The target is phosphoglycolate phosphatase.

Target sequence: MTNKRIKNIIFDFDGVILDSVPIKTEAYRRLFKNYDNELIEKLVNYHELNGGISRYKKIEYFFKKILKQKVTEQEVFTYANKYSEITKEELIKEKYIIQDAFNFIKENYKKYNIHIASGADENDLKYICDKLNLTRYFLTINGSPKEKKEIIKNILENNSYKKDETILIGDSINDYEASVSNQIEFYGFNNIKLQKFKYVKSFKTLNNLIL

Starting minibinder sequence: GGGDDDKEESVRDQIKAYGILIPHVKEFKANGKDPDSKKDMDDLKAAFRKDAKAAGLDEFLIDQVEDKAEIVVQMFLNDPNTDKQDVVDILANR

Computed backbone of the complex, before any changes:
Amino acid sequence: MTNKRIKNIIFDFDGVILDSVPIKTEAYRRLFKNYDNELIEKLVNYHELNGGISRYKKIEYFFKKILKQKVTEQEVFTYANKYSEITKEELIKEKYIIQDAFNFIKENYKKYNIHIASGADENDLKYICDKLNLTRYFLTINGSPKEKKEIIKNILENNSYKKDETILIGDSINDYEASVSNQIEFYGFNNIKLQKFKYVKSFKTLNNLIL
Amino acid sequence: GGGDDDKEESVRDQIKAYGILIPHVKEFKANGKDPDSKKDMDDLKAAFRKDAKAAGLDEFLIDQVEDKAEIVVQMFLNDPNTDKQDVVDILANR
């Protein structure tokens, strides 16, 4: 094993920095509460299998694939805004901060170049980070509608980062896909299904894994 | 059978669907196909869909598993130790 000195850490947000996944899952049930429960649960299943994919894609999937109906871009946007209204005030509560990850970030943000690459809506993400006083720890905070693989590509290019000095930490298989597309190392976190990959059980030991 | 049996059949059917996809992914890798080629990926997905329909799998499940084809290809290309259990453990929803 070649020990490369890691300089740059890209974090997913939901399920890594904020314990937001159950809130976001329930938000889909509330958003579409007027539909049959069977149809809602198909969407929830898709959502659970596709962590890190934007709400725009999930809303589009509900109409096009589950309901087999046409949907306009404007209609998708309208539902996406309602989703934000449902989640916004709950997601700014300090109790949802994942302390393990946050303590590492707080203690190490001057040592590493730290960025967020998230499937979450970028405006919502920046708002949540501002309200939780997290913004100062990240060089950039990036979200949807831009795809995660493109976000990471832009981080690497805009900062001239070496790929072998950069890692992505995430809680979903879609984070793995984004890391492979950009040829950077992936570490799983907070998802037992990802333990076949390099994996952070606790951020208290992360410096030992990446030095 | 009723409600509880439906959930077990859903999980069993997901495992069966990935079991149908994986041989096509292995052939894709063995033949040096390109995961960045839309044509190569579309051919893989079409071959999977044909076999999954012949096996009697539900259309919604077929769509769901087809949507994961790119991830499954990446798993097999980037880790030579990848097997069916890895795919099922990561991608099947219990």
């Amino acid at each position: 094993m070649t020990n490369k000195r890691i300089k740059n850490i890209i974090f997913d947000f939901d399920g890594v920095i904020l314990d937001s996944v159950p809130i976001k899952t329930e938000a889909y049930r509330r958003l579409f509460k007027n539909y049959d429960n069977e149809l809602i649960e198909k969407l929830v299943n898709y959502h659970e299998l596709n962590g890190g994919i934007s709400r725009y894609k999930k809303i589009e999937y509900f109409f096009k694939k589950i309901l087999k109906q046409k949907v306009t871009e404007q209609e998708v946007f309208t539902y996406a805004n309602k989703y934000s209204e449902i989640t916004k005030e709950e997601l700014i509560k300090e109790k949802y901060i994942i302390q393990d990850a946050f303590n590492f970030i707080k203690e190490n943000y001057k040592k590493y170049n730290i960025h967020i690459a998230s499937g979450a809506d970028e405006n919502d993400l920046k708002y949540i980070c501002d309200k939780l006083n997290l913004t100062r720890y990240f060089l950039t905070i990036n979200g949807s509608p831009k795809e995660k693989k493109e976000i990471i590509k832009n981080i690497l290019e805009n900062n001239s980062y070496k790929k072998d000095e950069t890692i992505l930490i995430g809680d979903s298989i879609n984070d793995y896909e984004a890391s492979v597309s950009n040829q950077i190392e992936f570490y799983g976190f907070n998802n037992i299904k990802l333990q076949k990959f390099k994996y952070v059980k606790s951020f208290k030991t992360l410096n030992n894994l990446i030095l | 059978g009723g409600g509880d049996d439906d959930k077990e059949e859903s999980v069993r059917d997901q495992i069966k669907a990935y079991g149908i996809l994986i041989p096509h992914v292995k052939e894709f890798k063995a033949n040096g196909k390109d995961p960045d080629s839309k044509k190569d990926m579309d051919d893989l997905k079409a071959a999977f869909r044909k076999d999954a329909k012949a096996a009697g799998l539900d259309e919604f499940l077929i769509d769901q598993v087809e949507d994961k084809a790119e991830i499954v290809v990446q798993m097999f290309l980037n880790d030579p130790n990848t097997d069916k259990q890895d795919v099922v453990d990561i991608l099947a929803n219990r």

All structures and outcomes described here are predictions from a structural model, and none has been verified by experiment.

The first candidate carries F60S, which is predicted to impair binding severely. In the starting design, F60 on binder helix 3 rests against the target's K42, Y61 and I66. With serine there, the binder can no longer be placed reliably on the target, probably because so small and polar a side chain cannot cover this largely nonpolar patch. The starting design remains the reference, the best design so far and the basis for the next candidate.

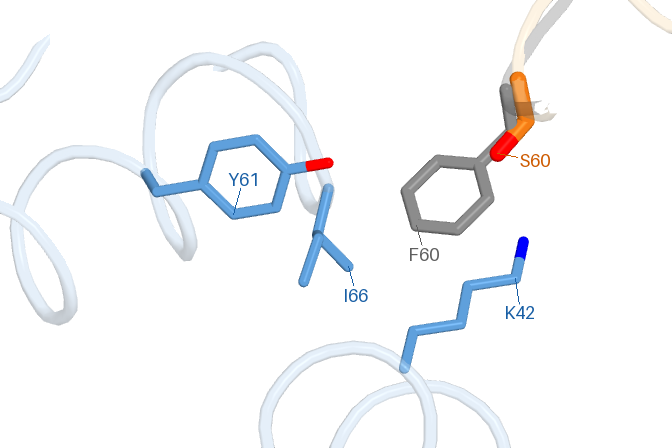
F60S laid onto the reference pose near target K42, Y61 and I66, with the old side chain in gray, the new one in orange and target residues in blue. Throughout, dashed lines are the polar contacts of just the one model drawn; the text counts only contacts that most of the models share.

Q74L, also on helix 3, ranks higher than the reference. Glutamine touches the target's V180, whereas leucine lies against both V180 and E177, and the binder's N78 gains a hydrogen bond to target Y176. Leucine plausibly makes a better partner for the valine and for the nonpolar stem of the glutamate. This candidate becomes the reference.

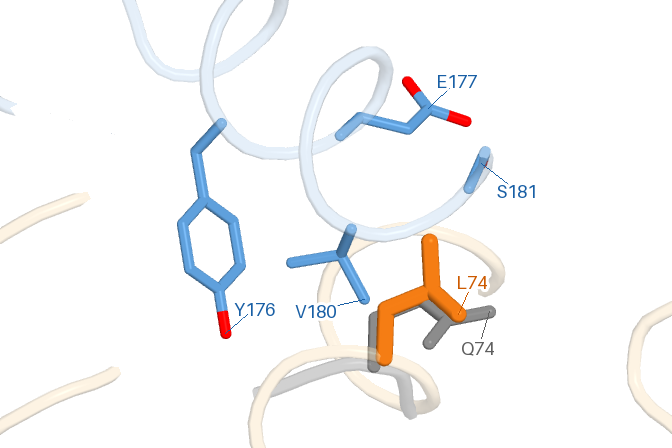
Q74L beside target Y176, E177, V180 and S181.

The helix 3 mutation I71M is expected to reduce affinity. Methionine keeps isoleucine's contacts with target I173 and E177 and also reaches N174. Elsewhere, binder I90 comes against target K196, while binder Q64 loses a hydrogen bond to target N45. The wider reach brings no net benefit, perhaps because a flexible methionine is costlier to hold in place than a branched isoleucine. I71 is retained.

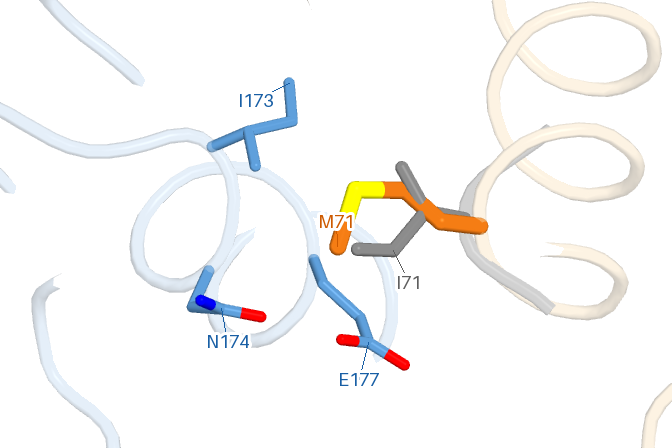
I71M with target I173, N174 and E177.

A candidate combining M75G on helix 3 with I90V on helix 4 ranks far lower and is dropped. In the reference, M75 leans on target Y176, and I90 on target I173 and F197. The variant has no dependable bound arrangement. Both mutations remove nonpolar surface, and glycine may also destabilize the helix, but their separate contributions are unknown.

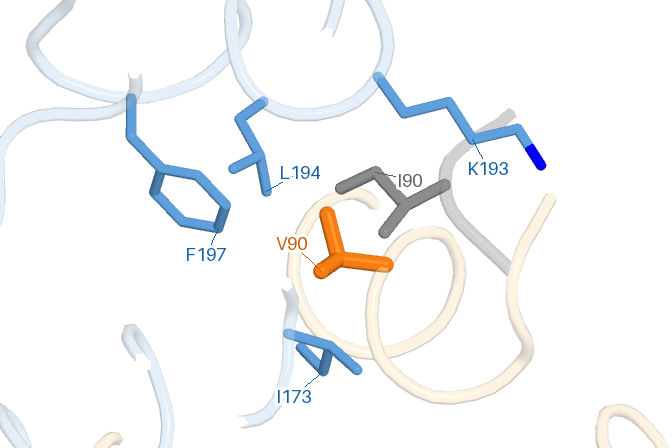
I90V with target I173, K193, L194 and F197.

F60Q is predicted to be harmful. Glutamine still reaches the target's K42 but gives up the contact that phenylalanine makes with I66. Together with the serine result, this suggests that binder position 60 needs a large hydrophobic face, which a polar side chain replaces poorly even when it is fairly long. The reference keeps F60.

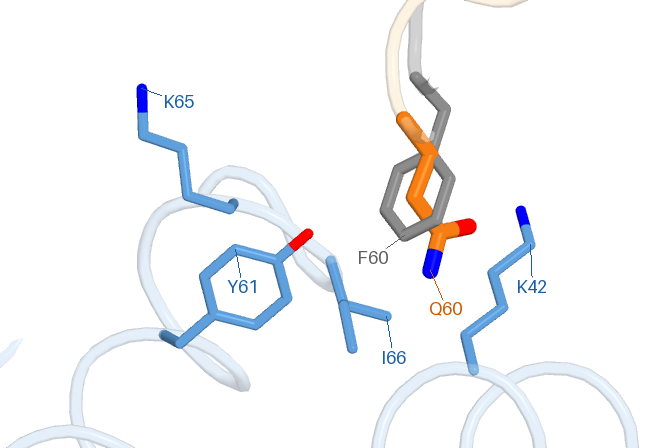
F60Q near target K42, Y61, K65 and I66.

With K68R on binder helix 3, the ranking is essentially unchanged. Lysine forms hydrogen bonds to target N50 and to the backbone of target L49. Arginine preserves only the backbone bond, and binder Q64 loses its bond to target N45. Either long, positively charged donor appears acceptable here, and the reference stays as it is.

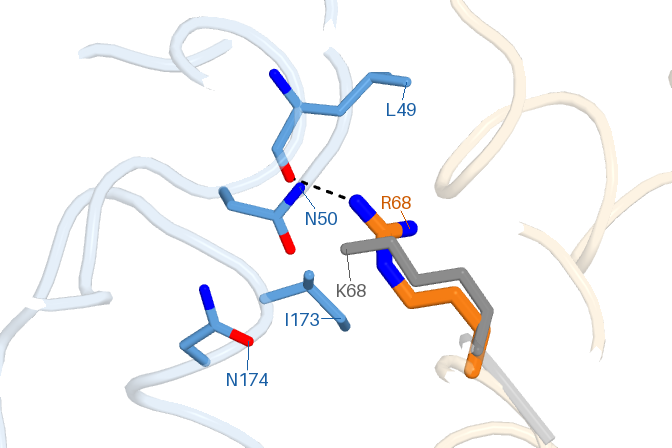
K68R among target L49, N50, I173 and N174.

D63E on helix 3 and D89L on helix 4 are together inferior by the score. D63 only grazes the target's K68, while the longer glutamate forms a salt bridge with target K65. Binder position 89 has marginal contact with target K193 before and after. Hydrogen bonds from binder Q64, N78 and A92 to target N45, Y176 and K193, respectively, disappear, and binder E70 comes close to the like-charged target E177. These changes may outweigh the new salt bridge, although neither mutation can be blamed alone. Neither is kept.

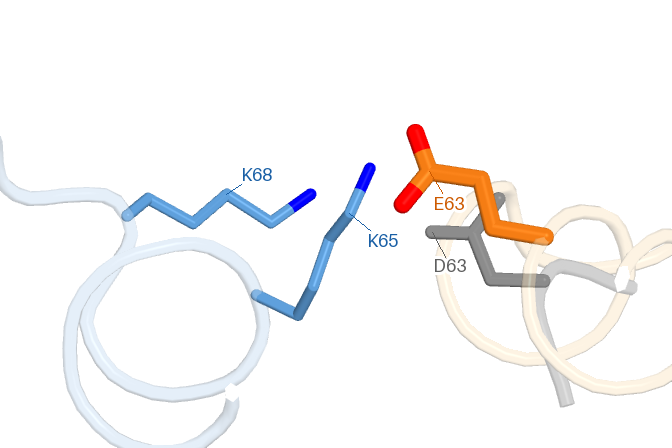
D63E beside target K65 and K68.

N78D, on helix 3, is predicted to be harmless but offers no advantage. Aspartate maintains the hydrogen bond to target Y176 and the contact with V180, and it also settles against the tyrosine. Binder D63 gains a salt bridge to target K65 as binder Q64 loses its bond to target N45. The similar shapes of asparagine and aspartate probably let either serve, and N78 stays.

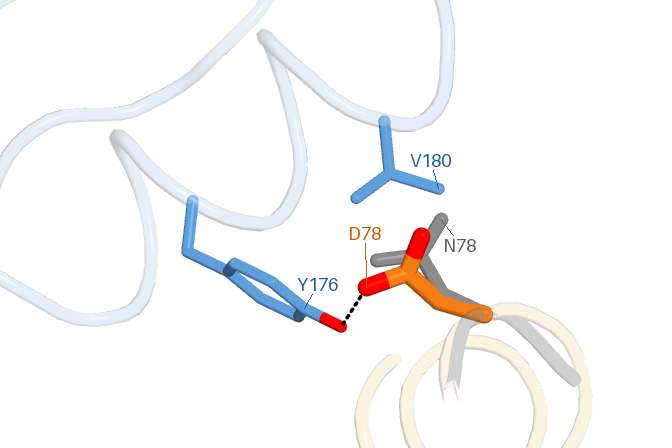
N78D with target Y176 and V180.

The mutation E70H is expected to enhance affinity. The original glutamate on helix 3 scarcely meets the target's E177, whereas histidine lies against it and forms a hydrogen bond with it. The likely benefit is that a hydrogen bond donor replaces a negative charge near an acidic target residue. E70H joins Q74L in the reference.

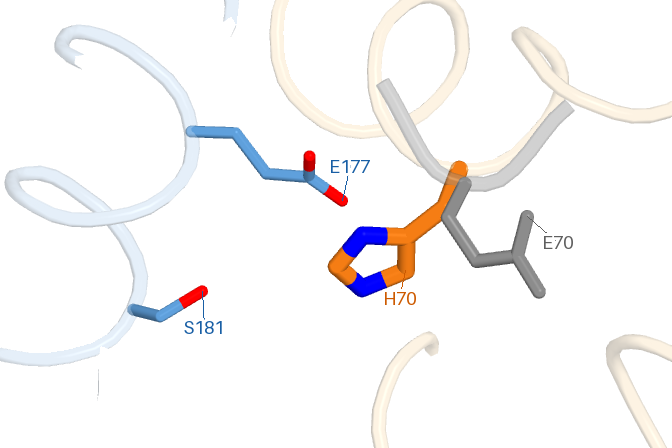
E70H near target E177 and S181.

On helix 4, I90W is predicted to impair binding greatly. Tryptophan retains isoleucine's target partners, I173 and F197, and adds K193 and K196, but the binder shifts on the target. Binder M75 moves from target Y176 to I173, and binder N93 gains hydrogen bonds to the backbone of target H47 and E48. Meanwhile, target L49 loses its contact with binder Q64 and its backbone hydrogen bond with binder K68. The bulky ring seems to fit only by displacing the rest of the interface, and I90 is retained.

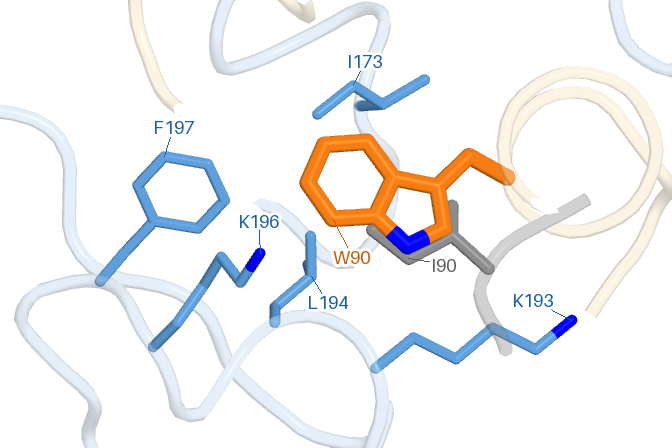
I90W among target I173, K193, L194, K196 and F197.

The pair A92V and N93I, in the binder's C-terminal loop, is predicted to improve binding. Valine keeps the backbone hydrogen bond that alanine makes to target K193. Isoleucine trades asparagine's hydrogen bond to target N45 for close packing with that residue and remains against target L49. More nonpolar surface beside L49 is a plausible explanation, but the gain can only be assigned to the pair. Both mutations enter the reference.

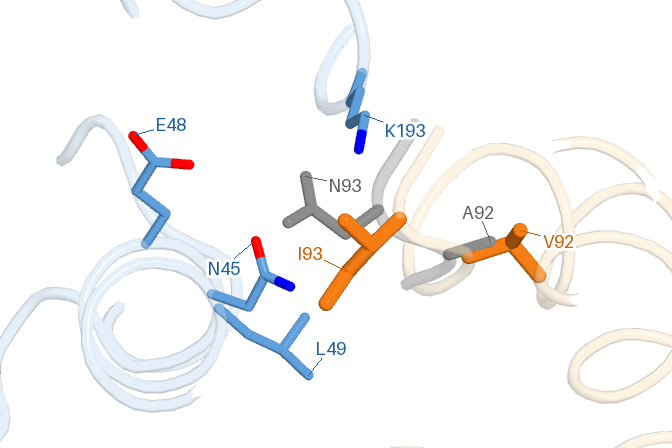
N93I and A92V with target N45, E48, L49 and K193.

L74W ranks lower than this reference. The backbone hydrogen bond to target Y176 and the contact with V180 persist, but tryptophan lacks leucine's contact with target E177. The binder's H70 also loses both its hydrogen bond and its packing with E177. The large ring apparently disrupts the way these neighboring binder residues share the glutamate, so L74 stays.

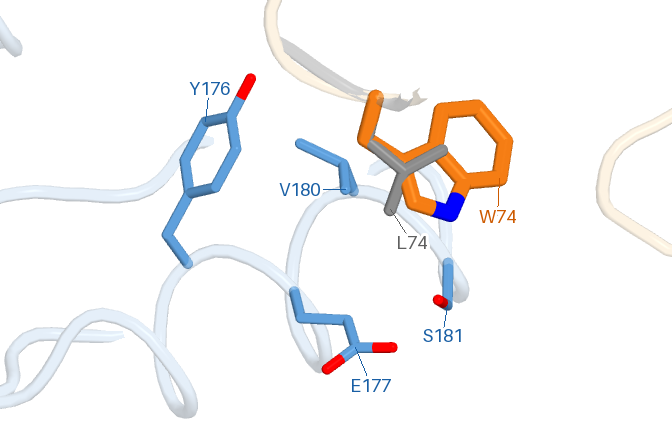
L74W beside target Y176, E177, V180 and S181.

The candidate with L91F on helix 4 ranks about level with the reference and is not adopted. Both leucine and phenylalanine sit against target I173, which suggests some latitude in the shape of this hydrophobic side chain. The backbone hydrogen bond from binder V92 to target K193 is lost without an evident net cost.

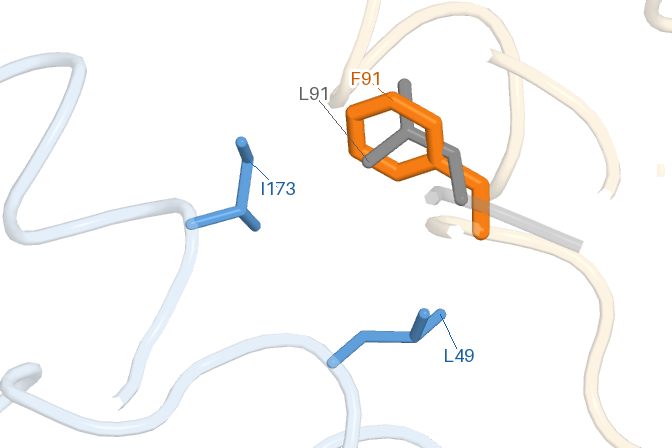
L91F near target L49 and I173.

D63N is expected to reduce affinity. Aspartate makes only glancing contact with target K65 in the current reference, and asparagine has no consistent target partner, so direct contacts explain little. Losing a longer-range attraction to the nearby target lysines is one possible cause. The reference retains D63.

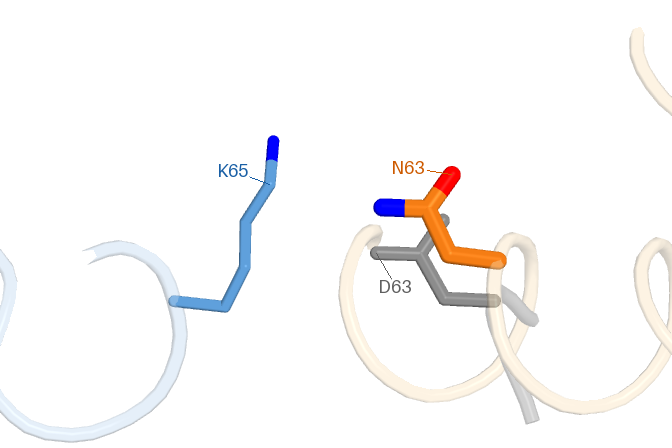
D63N with target K65.

By the score, I71E is far inferior to the reference. Glutamate occupies isoleucine's place against target I173 and E177 and even adds a hydrogen bond to N174, but it puts a negative charge close to E177. Repulsion and the cost of partly burying a carboxylate probably overwhelm the new bond. As with methionine, reaching target N174 does not make up for replacing isoleucine, which is kept.

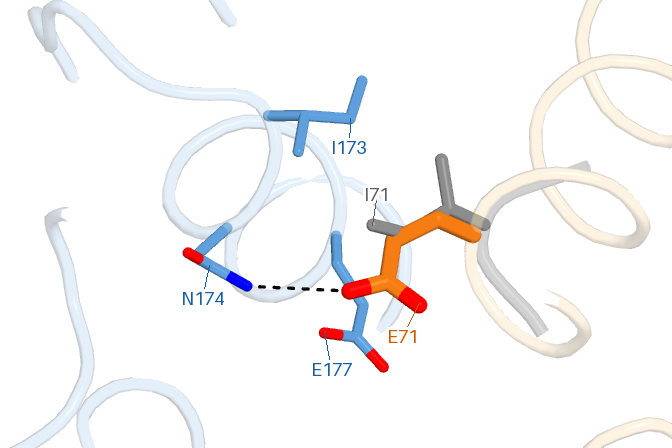
I71E with target I173, N174 and E177.

The loop mutation V92Q is predicted to be harmful and is not carried forward. Valine's backbone hydrogen bond to target K193 gives way to a faint contact. Because the bond involves the main chain, glutamine may act indirectly by altering the shape of the loop. However, L91F loses the same bond without penalty, so this loss is at most a partial explanation.

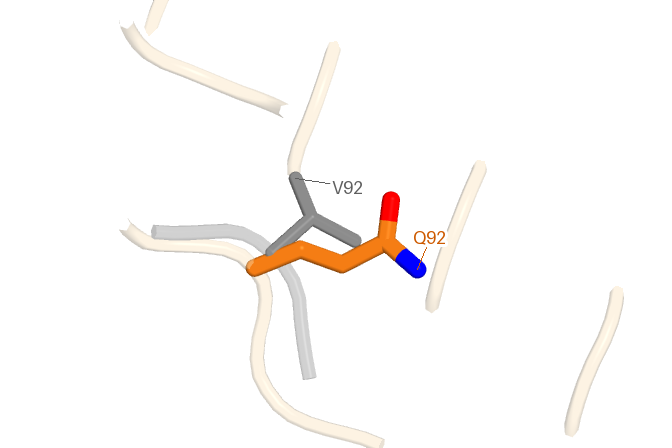
V92Q, with no target residue close enough to be drawn.

Together, Q64D on helix 3 and D89H on helix 4 are predicted to impair binding. Binder position 64 exchanges its contact with target L49 for a hydrogen bond to target Y61. Position 89 gives up the salt bridge it makes with target K196 in this reference and rests against target K193 instead. Binder K68 also loses its bond to the L49 backbone. A looser hold on L49, the missing charge pair or both could be responsible, and the reference is unchanged.

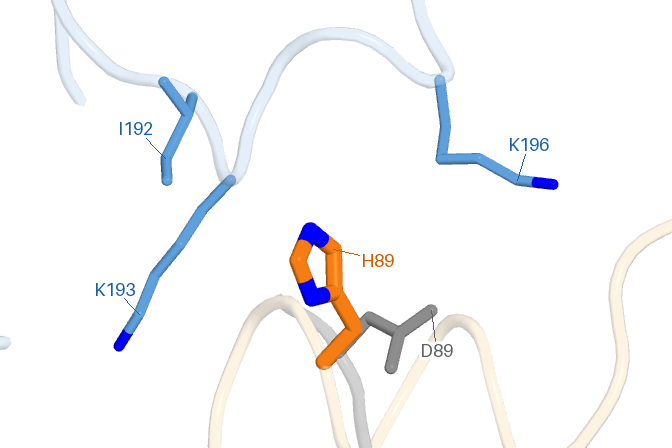
D89H near target I192, K193 and K196.

The helix 3 combination of Q64E and L74V ranks far lower and is set aside. In the reference, Q64 touches target L49, while L74 covers target E177 and V180 and makes a backbone hydrogen bond to Y176. The variant's placement is too uncertain for new contacts to be read. An added charge beside L49 and a shorter side chain less suited to a helix are both plausible liabilities, but this candidate does not separate them.

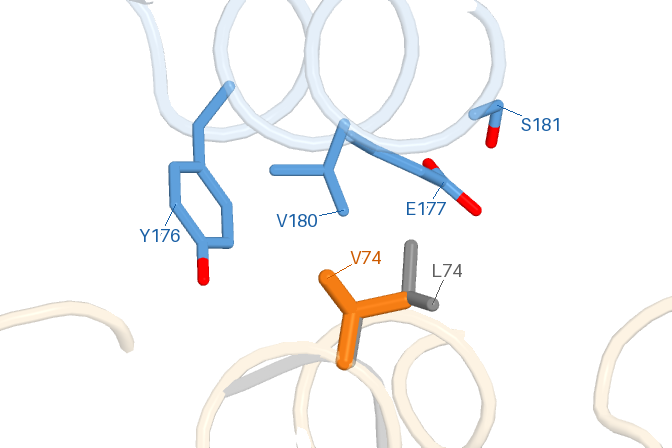
L74V laid onto the reference pose beside target Y176, E177, V180 and S181.

The best design of the series carries Q74L, E70H, A92V and N93I. It ranks far higher than the starting design, and its interface is predicted with confidence.

Final minibinder sequence: GGGDDDKEESVRDQIKAYGILIPHVKEFKANGKDPDSKKDMDDLKAAFRKDAKAAGLDEFLIDQVEDKAHIVVLMFLNDPNTDKQDVVDILVIR

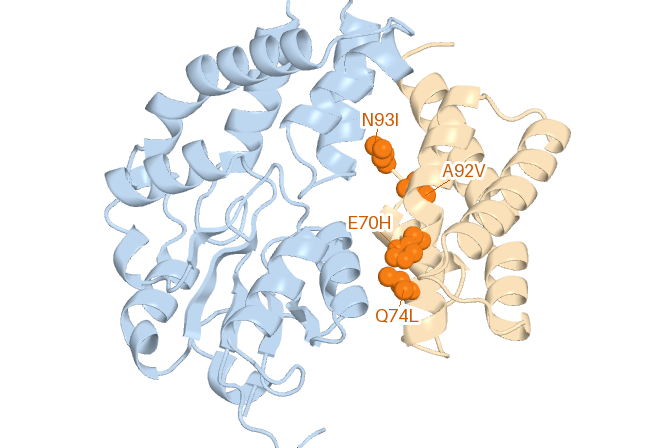
The whole final complex, with the target in pale blue, the binder in pale orange and the side chains that differ from the start as orange spheres.

For this target, the predictions favor a binder with well-fitted hydrophobic side chains on helices 3 and 4. An aromatic F60 is preferred against target K42, Y61 and I66. The target surface formed by I173, Y176, E177, V180 and F197 is best served by medium-sized nonpolar residues, namely binder I71, L74 and I90, accompanied by M75 and by leucine or phenylalanine at position 91. In the binder's terminal loop, V92 and I93 are favored as a pair, with the isoleucine against target N45 and L49.

Around these contacts, the predictions favor polar groups that complement the target. Histidine suits binder position 70, opposite target E177. Lysine or arginine at position 68 can bond to the target's L49 backbone, and asparagine or aspartate at position 78 to target Y176. Binder D63 is best left in place near target K65. The best design also keeps Q64 against target L49, and D86 and D89 paired with target K196, although their individual contributions are untested.

The changes to avoid, according to the predictions, are polar replacements for binder F60, methionine or a negative charge at position 71, tryptophan at positions 74 and 90, glutamine at position 92, and shrinking M75 and I90 together. An added hydrogen bond or a broader contact is not expected to help when it brings like charges together or displaces neighboring residues.